# Fitting a nanobody to L-rhamnose mutarotase

The site on L-rhamnose mutarotase considered here, on an enzyme from Pseudomonadota, poses a mixed chemical problem. Oily side chains lie among glutamates, lysines and an arginine, next to a loop that offers backbone groups for hydrogen bonding. A binder has to cover the nonpolar surface without cutting the charged groups off from both water and partners.

Target sequence: MKTFVRILDLKDDDRLIEEYKRHHKAVWPQVIQSLRKTGVIDMNIYAFGNRLVMLLATEDEYQPEDAFQQYLSFDPACVEWEEKMGQYQQPVPGAPPGAKWVSMECCFSLSDYQ

Starting nanobody: QVQLAESGGGLVQPGGSLRLSCSASGGFDGFSILGWYRQAPGKQRELVASIYNFMFTITNYADSVKGRFTISRDNVEKRVYLEMNNLKPEDTAVYYCNARRLGVEYWGQGTQVTVSS

Modelled complex:
């Protein structure tokens, strides 16, 4: 199992933030099915103000670019969903040009110590 | 209305390099799908490279340009680039910038690239 911690900002507008959260209470079935079929085991998105943190768990063989390409190709609704979510999103400071979600570096792990 | 403008085209020898640039009136904020297309005389317009900025960033390239061309996006300069290396005569075409948002496509007017001895 692979684990990713990813960060993203929403546009800093209370109405847009609430709309984004509302959309994630009823995600389109095609999106859910496509995520599972491409090796996503679990995904949780947490919010504090306009800052989002995603905990993404995947199968061991999951390769992000390849798997996400397959996800987008499974159903046209997946591209449509991603575009729709994009309307609410903005890059975090320091994100690579054009990037949305950015992977976070693990800078401390208690399991490295006795 | 979003207007796209390409620049950086020109005449270059085989093996040479060019960098194409595309700007949008108002920048590319809100656009997650950006691309470069080309059309040679008597041929259909074809995808050269695309970049999808979604949960993950995905780049796609035509097989004929893989390893030679690179698409990129710059938020500070608010531009989309196509870096073209090791150019060949068959790369001769008018190159078009393309951007898509919520099913609406925007096209530039094109810039000529000619690869000739």
């Amino acid at each position: 199992m692979k684990t990713f911690v990813r960060i993203l900002d929403l546009k800093d507008d209370d109405r847009l933030i609430e709309e984004y959260k509302r959309h994630h209470k009823a995600v389109w079935p095609q999106v859910i099915q496509s995520l599972r079929k491409t090796g996503v085991i679990d995904m949780n998105i947490y919010a504090f103000g306009n800052r989002l943190v995603m905990l993404l768990a995947t199968e061991d063989e999951y390769q992000p670019e390849d798997a996400f390409q397959q996800y987008l190709s499974f159903d046209p609704a997946c591209v449509e969903w991603e575009e729709k979510m994009g309307q609410y999103q903005q890059p975090v400071p320091g994100a690579p040009p054009g990037a949305k979600w950015v992977s976070m570096e693990c800078c401390f792990s208690l399991s490295d110590y006795q | 209305q979003v207007q796209l403008a390409e620049s950086g085209g020109g005449l270059v020898q085989p093996g040479g390099s060019l960098r194409l640039s595309c700007s949008a009136s108002g920048g590319f904020d809100g656009f997650s799908i950006l691309g470069w297309y080309r059309q040679a005389p008597g041929k259909q317009r074809e995808l050269v490279a695309s970049i999808y900025n979604f949960m993950f960033t995905i780049t796609n390239y035509a097989d004929s340009v893989k390893g030679r061309f690179t698409i990129s996006r710059d938020n500070v300069e608010k531009r989309v680039y196509l870096e073209m290396n090791n150019l060949k005569p068959e790369d001769t075409a008018v190159y078009y910038c393309n951007a898509r948002r919520l099913g609406v496509e925007y096209w530039g007017q094109g810039t000529q690239v000619t690869v000739s001895s």

Residues are numbered sequentially along each chain, not by an antibody scheme. Every structure and outcome here is a computer prediction, and none has been measured. Each variant makes one swap in the baseline, the best design up to that point, and is compared with it.

## CDR2 against the target's helices and strands

What happens with leucine in place of the binder's Phe54?

Predicted affinity decreases sharply. In the baseline, the phenylalanine ring lies against Phe68, Leu72, Glu82 and Glu83 on the target's helices. Leucine is also hydrophobic, but the variant yields no reliable bound structure. Its shorter, branched shape may suit the space poorly.

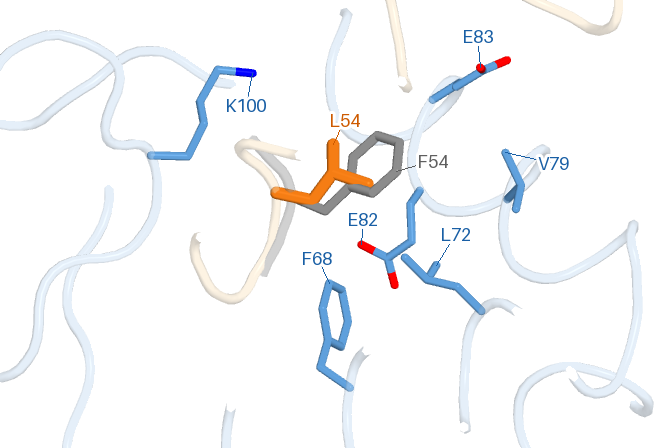
Leucine in place of Phe54, with the old side chain gray, the new one orange and target residues, including Phe68, Leu72 and Glu82, blue. Throughout, dashed lines are the polar contacts of just the one model drawn; only those that persist from model to model count as bonds in the text.

And with arginine in place of Phe54?

The decrease in predicted affinity is again large, and the complex cannot be modelled with confidence. The target's Glu82 and Glu83 might seem to invite a positive charge, but that charge would also lie near its nonpolar Phe68 and Leu72, where shedding water is probably costly.

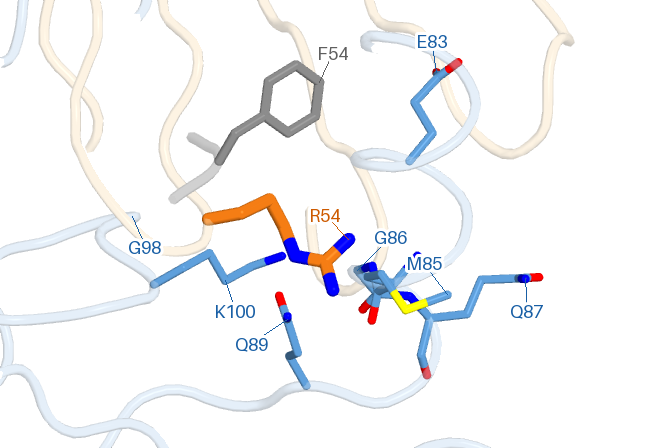
Arginine in place of Phe54, laid onto the baseline's pose, near target Glu83, Gln87 and Lys100.

How does glycine in place of Phe54 fare?

Predicted affinity decreases, though less steeply. With no side chain, the position only grazes the target. The binder's Ile33 loses its contact with target Glu83, and its Met55 loses a backbone hydrogen bond to Glu82. The binder's Tyr52 now meets target Phe68 and its Ser32 switches from Lys100 to Glu83, but these adjustments apparently cannot replace the missing bulk.

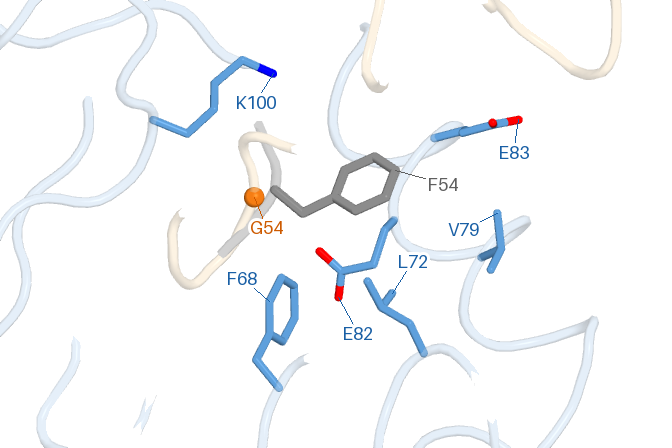
Glycine in place of Phe54, with target Phe68, Leu72, Glu82 and Glu83.

What about tyrosine in place of Phe54?

This swap brings a large decrease in predicted affinity, with no dependable pose. Tyrosine differs only by a hydroxyl, so the spot between the target's helices may lack room or a hydrogen-bond partner at the ring's tip.

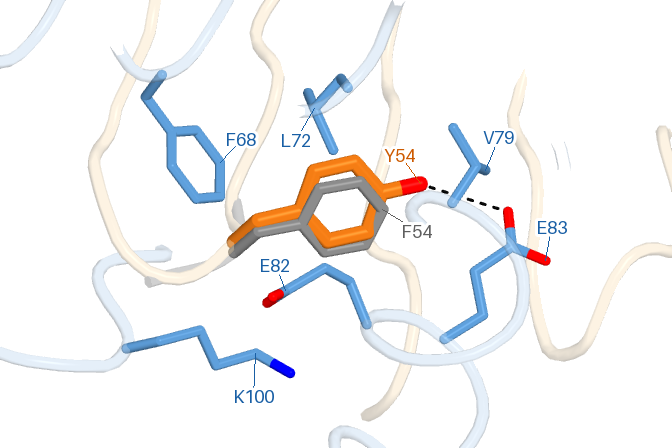
Tyrosine in place of Phe54, with target Phe68, Leu72, Val79 and Glu82.

Two residues along the loop, what does leucine in place of Phe56 do?

Predicted affinity decreases greatly. The binder's Phe56 rests on Arg6 and Leu56 of the target's strands and on its helical Pro64 and Phe68. The variant has no trustworthy structure to inspect, but a smaller, nonplanar side chain plausibly cannot span all of these.

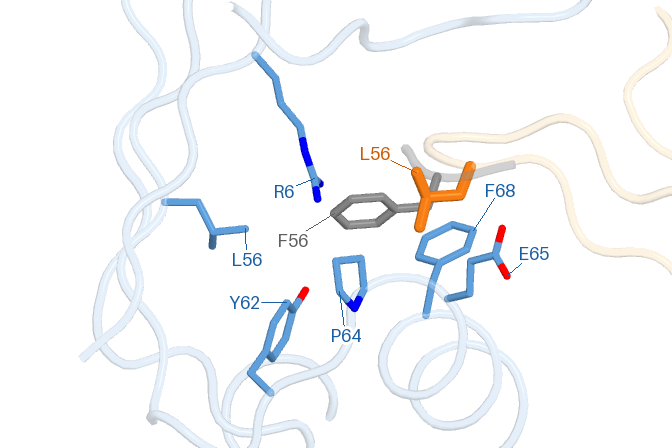
Leucine in place of binder Phe56, with target Arg6, Leu56, Pro64 and Phe68.

## CDR3 and the flanks of CDR2

What follows from serine in place of Leu102, in CDR3?

Predicted affinity is essentially unchanged. Leucine leans on the target's Gln87, whereas serine hydrogen-bonds to it. Glutamine offers both methylene groups and an amide, which may let either kind of partner serve.

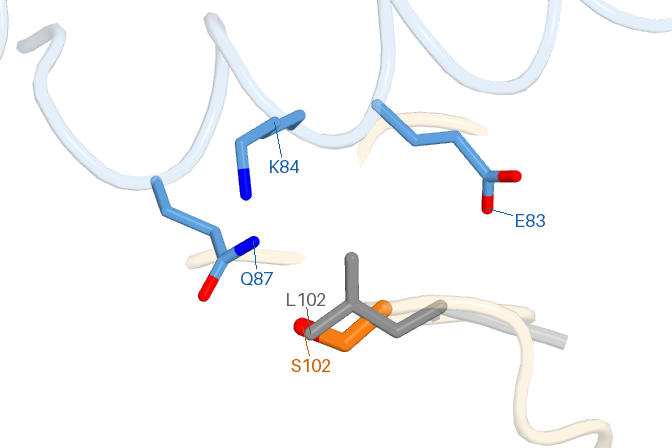
Serine in place of Leu102, with target Glu83, Lys84 and Gln87.

Back in CDR2, how does tryptophan in place of Ile58 turn out?

There is a steep decrease in predicted affinity. Isoleucine sits against the target's Glu65 and Phe68, and with tryptophan no credible binding arrangement emerges. The much larger indole may crowd that helix.

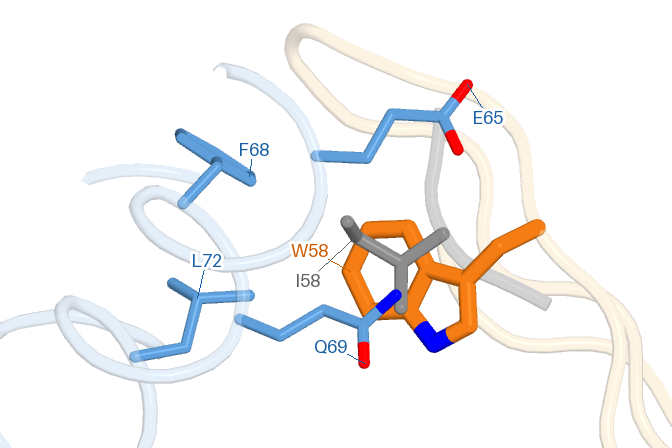
Tryptophan in place of Ile58, with target Glu65, Phe68 and Gln69.

What is the effect of arginine in place of Asn53?

Predicted affinity stays about level. The CDR2 asparagine touches Gly98 in the target's loop and hydrogen-bonds to its backbone. Arginine lies along target Ala99 and Lys100 instead, bonding to the lysine through its own backbone but bringing two positive charges close together. Elsewhere, the binder's Asp29 gains a salt bridge to target Lys11, while its Met55 loses the bond to Glu82. Gains and costs may cancel.

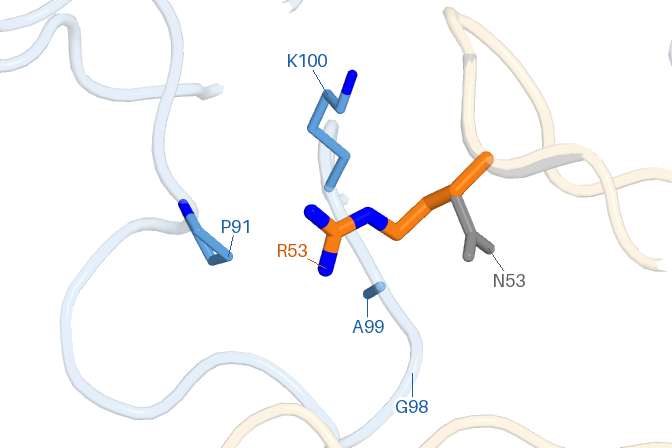
Arginine in place of Asn53, with target Gly98, Ala99 and Lys100.

What comes of serine in place of Arg100, in CDR3?

Little changes in predicted affinity. The binder's arginine forms a salt bridge with target Glu83, which serine scarcely reaches. The binder's Leu102 also leaves target Gln87, while its Gly30 gains a backbone hydrogen bond there. Salt bridges open to water often contribute little, and that may be the case here.

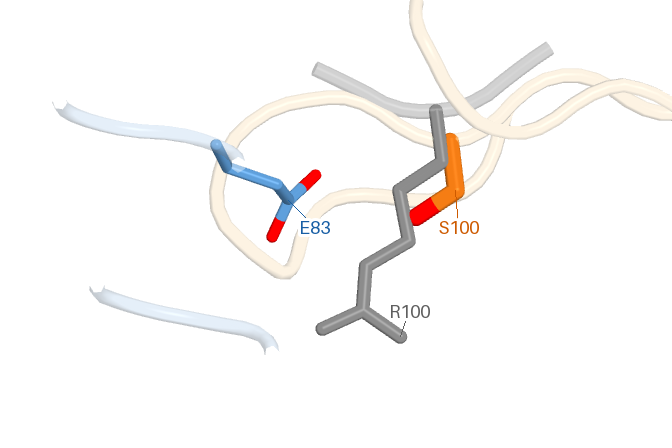
Serine in place of binder Arg100, with target Glu83.

## The middle of CDR2

How does the design respond to aspartate in place of Phe56?

Predicted affinity decreases drastically, and no convincing complex forms in the model. Aspartate could in principle pair with the target's Arg6, but it offers little to its Leu56, Pro64 and Phe68. Together with the leucine variant, this suggests a need for a broad nonpolar face.

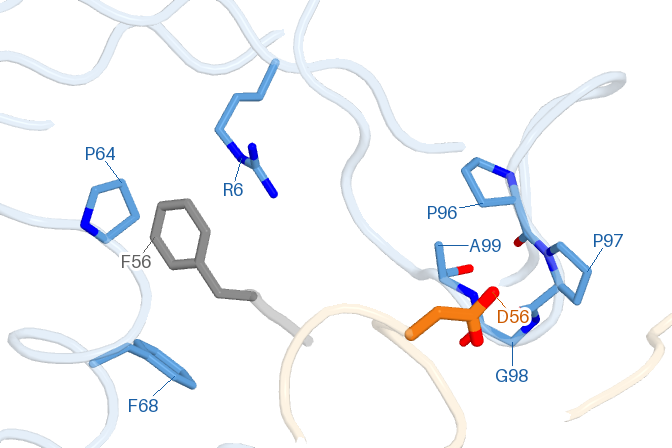
Aspartate in place of Phe56, laid onto the baseline's pose, near target Arg6, Pro64 and Phe68.

What does methionine in place of Phe54 bring?

Predicted affinity increases, and this variant becomes the baseline. Methionine keeps the ring's contacts with target Phe68, Leu72 and Glu82, though not Glu83. The binder's Gly30 gains a backbone hydrogen bond to target Gln87, and its Ser32 loses one to Lys100.

The contacts alone do not explain the increase. Methionine is unbranched, flexible and uncharged, so it may settle between the helices in a way that leucine, arginine and the rings cannot, while filling space that glycine leaves empty.

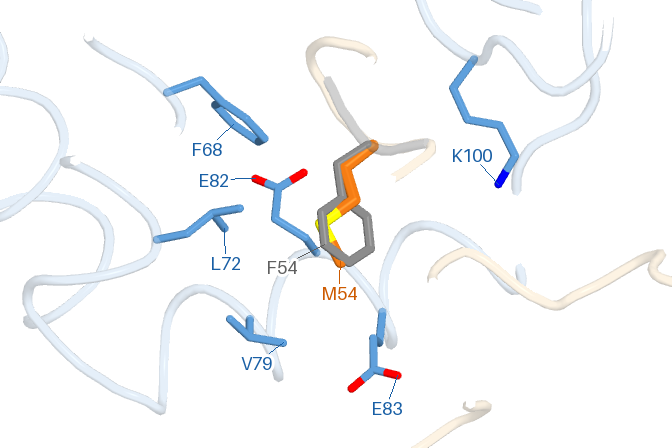
Methionine in place of Phe54, with target Phe68, Leu72, Glu82 and Glu83.

Next door, what happens with valine in place of Met55?

A large decrease in predicted affinity follows. The binder's Met55 reaches the target's Met43, Met54, Phe68 and Trp101, and its backbone hydrogen-bonds to Arg6 and Glu82. The valine variant cannot be placed reliably. A short side chain that branches near the backbone probably falls short of this hydrophobic cluster.

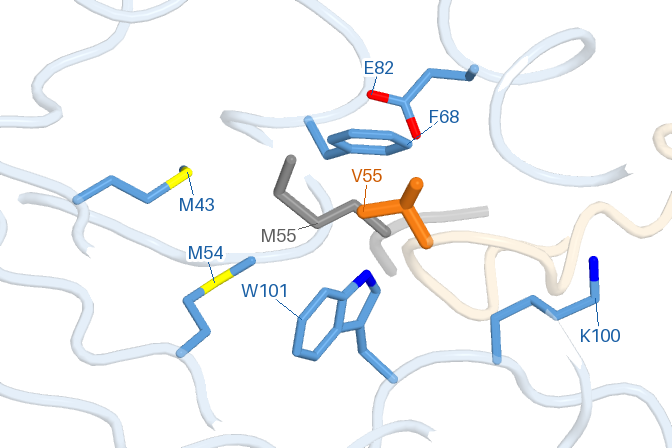
Valine in place of Met55, laid onto the baseline's pose, near target Met43, Met54, Phe68 and Trp101.

What about glutamine in place of Tyr52?

Predicted affinity decreases. The tyrosine covers target Leu72, whereas glutamine only brushes Leu72 and Gln69. The binder's Ile33 and Leu102 also lose interactions with target Glu83, and its Met55 loses the bond to Glu82. The ring may therefore steady the neighboring loops as well as shield the leucine.

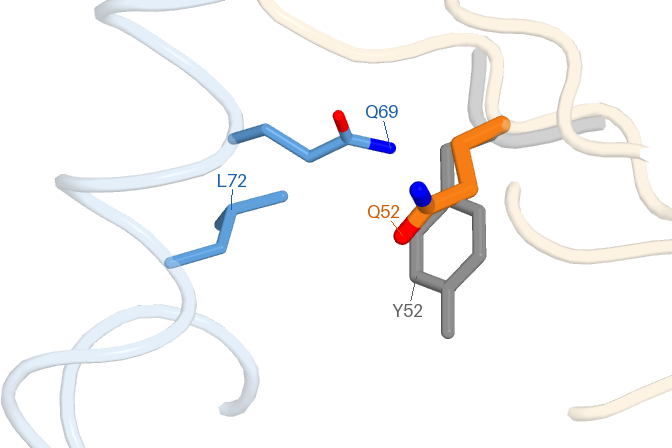
Glutamine in place of Tyr52, with target Gln69 and Leu72.

How does tyrosine in place of Thr57 fare?

Predicted affinity decreases heavily, leaving the pose uncertain. Threonine makes only glancing contact with the target's Glu65 and Ala99, so lost contacts explain little. A bulky ring may collide with the target's loop or distort CDR2.

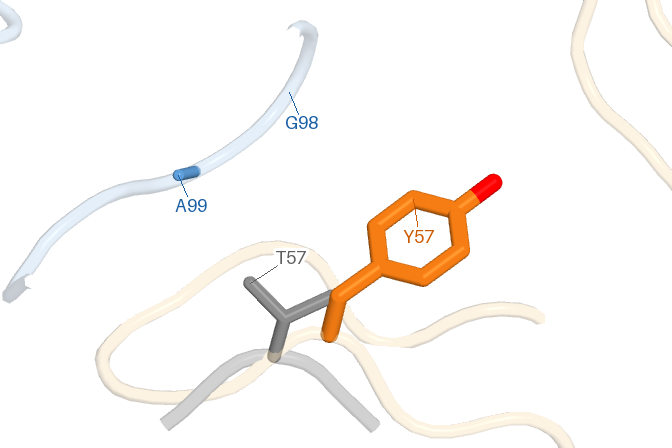
Tyrosine in place of Thr57, with target Gly98 and Ala99.

## Around the target's loop and Glu83

What results from glutamine in place of Asn53?

Predicted affinity holds roughly steady. The longer amide still touches target Gly98, and its hydrogen bond moves from the backbone of Gly98 to that of Pro97. This looks like an even exchange.

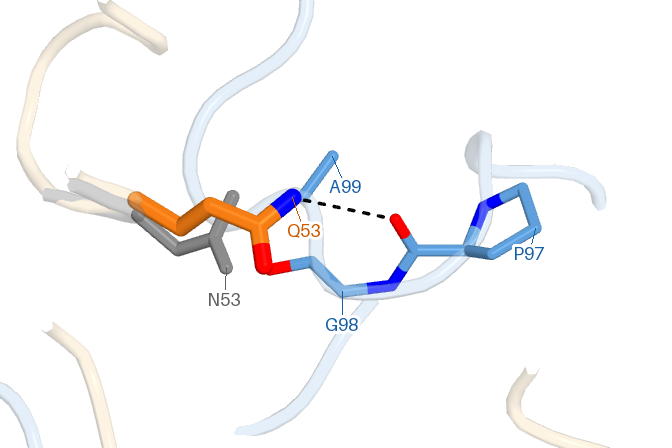
Glutamine in place of Asn53, with target Pro97, Gly98 and Ala99.

In CDR1, what does isoleucine in place of Ser32 do?

It decreases predicted affinity by a wide margin, and the model finds no assured fit. In this baseline, serine only skims the target's Gly86 and Lys100. A lightly contacting residue can still occupy a tight space, and the branched isoleucine may be too big for this one.

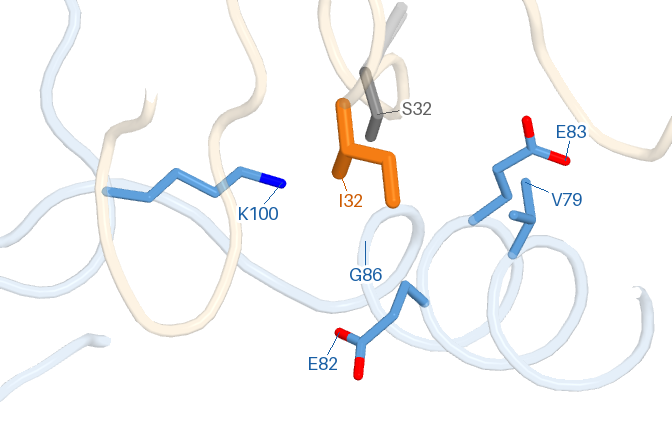
Isoleucine in place of Ser32, with target Glu83, Gly86 and Lys100.

What is the outcome with phenylalanine in place of Asn53?

Predicted affinity increases, so the swap joins Met54 in the binder's baseline. Asparagine's hydrogen bond to target Gly98 goes, but the ring lies along Gly98, Ala99 and Lys100, and the residue's backbone bonds to the lysine. The binder's Thr57 and Asn75 gain hydrogen bonds to the backbone of target Gly98 and Pro97, respectively, although its Met55 loses the bond to Glu82.

Arginine reached Ala99 and Lys100 too, without a net gain. The benefit may come from a flat, uncharged face that covers the loop without repelling the lysine.

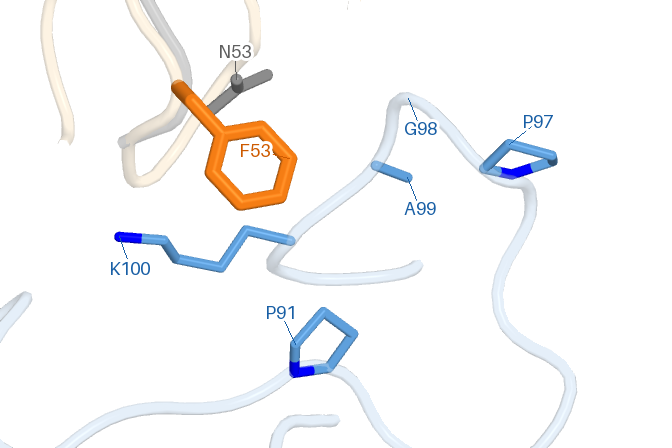
Phenylalanine in place of Asn53, with target Pro97, Gly98, Ala99 and Lys100.

And leucine in place of the new Phe53?

Predicted affinity decreases. Leucine touches only target Gly98, giving up Ala99 and Lys100. The binder's Asn75 loses its bonds to target Pro97, though its Arg73 gains a backbone bond to Gly98. The ring's breadth seems to matter beyond its hydrophobicity.

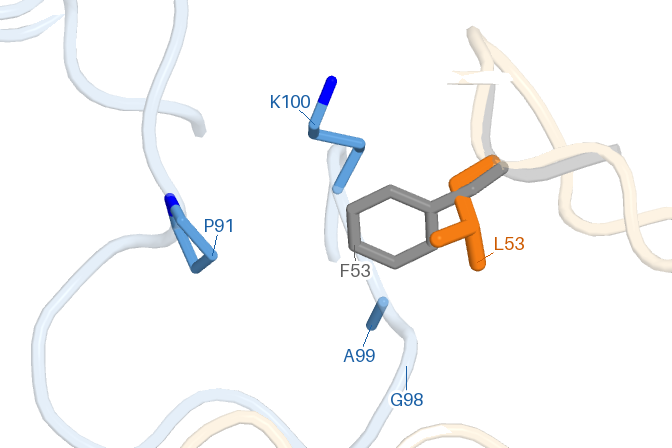
Leucine in place of Phe53, with target Gly98, Ala99 and Lys100.

What does threonine in place of Leu102 change?

Predicted affinity barely moves. In this baseline, leucine contacts the target's Glu83 and Gln87 and bonds to Glu83 through its backbone. Threonine keeps only the Gln87 contact. As with serine, the result suggests a tolerant position at the edge.

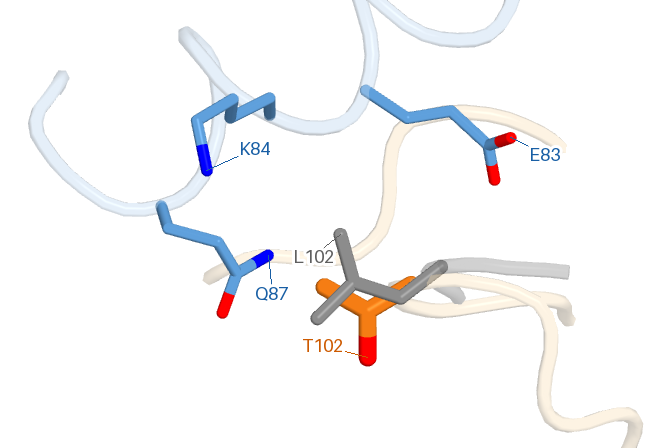
Threonine in place of Leu102, with target Glu83, Lys84 and Gln87.

## The whole interface

The best design carries phenylalanine in place of Asn53 and methionine in place of Phe54. Its predicted affinity is far above that of the starting nanobody, and its interface is modelled with confidence.

Final nanobody: QVQLAESGGGLVQPGGSLRLSCSASGGFDGFSILGWYRQAPGKQRELVASIYFMMFTITNYADSVKGRFTISRDNVEKRVYLEMNNLKPEDTAVYYCNARRLGVEYWGQGTQVTVSS

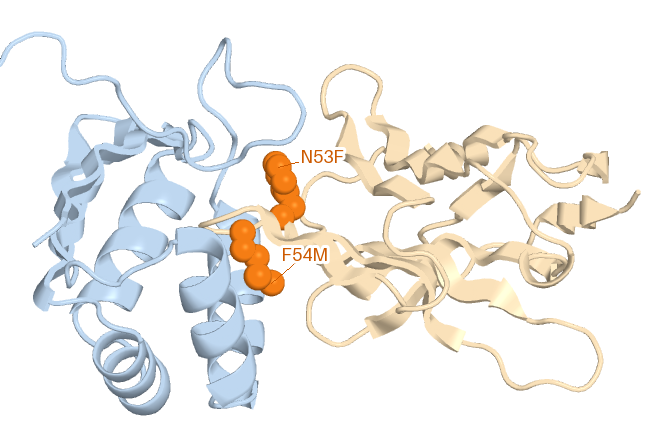
The final complex, with the target pale blue, the binder pale orange and the swapped side chains, Phe53 and Met54, as orange spheres.

The predictions favor an interface carried by closely fitted nonpolar side chains in CDR2. In the binder, position 54 does best with flexible methionine against target Phe68 and Leu72, and position 55 with methionine reaching toward Met43 and Trp101. Aromatic rings are favored at 52 over target Leu72, at 53 along Gly98 to Lys100, and at 56 between Arg6 and Pro64. Positions 100 and 102 in CDR3 tolerate the small polar residues tried.

The predictions argue against large side chains at binder positions 32, 57 and 58, against arginine, tyrosine or glycine at 54, and against valine at 55 or aspartate at 56. Leucine is a poor substitute at 53, 54 and 56, which suggests that this target wants the right shape as much as a hydrophobic surface.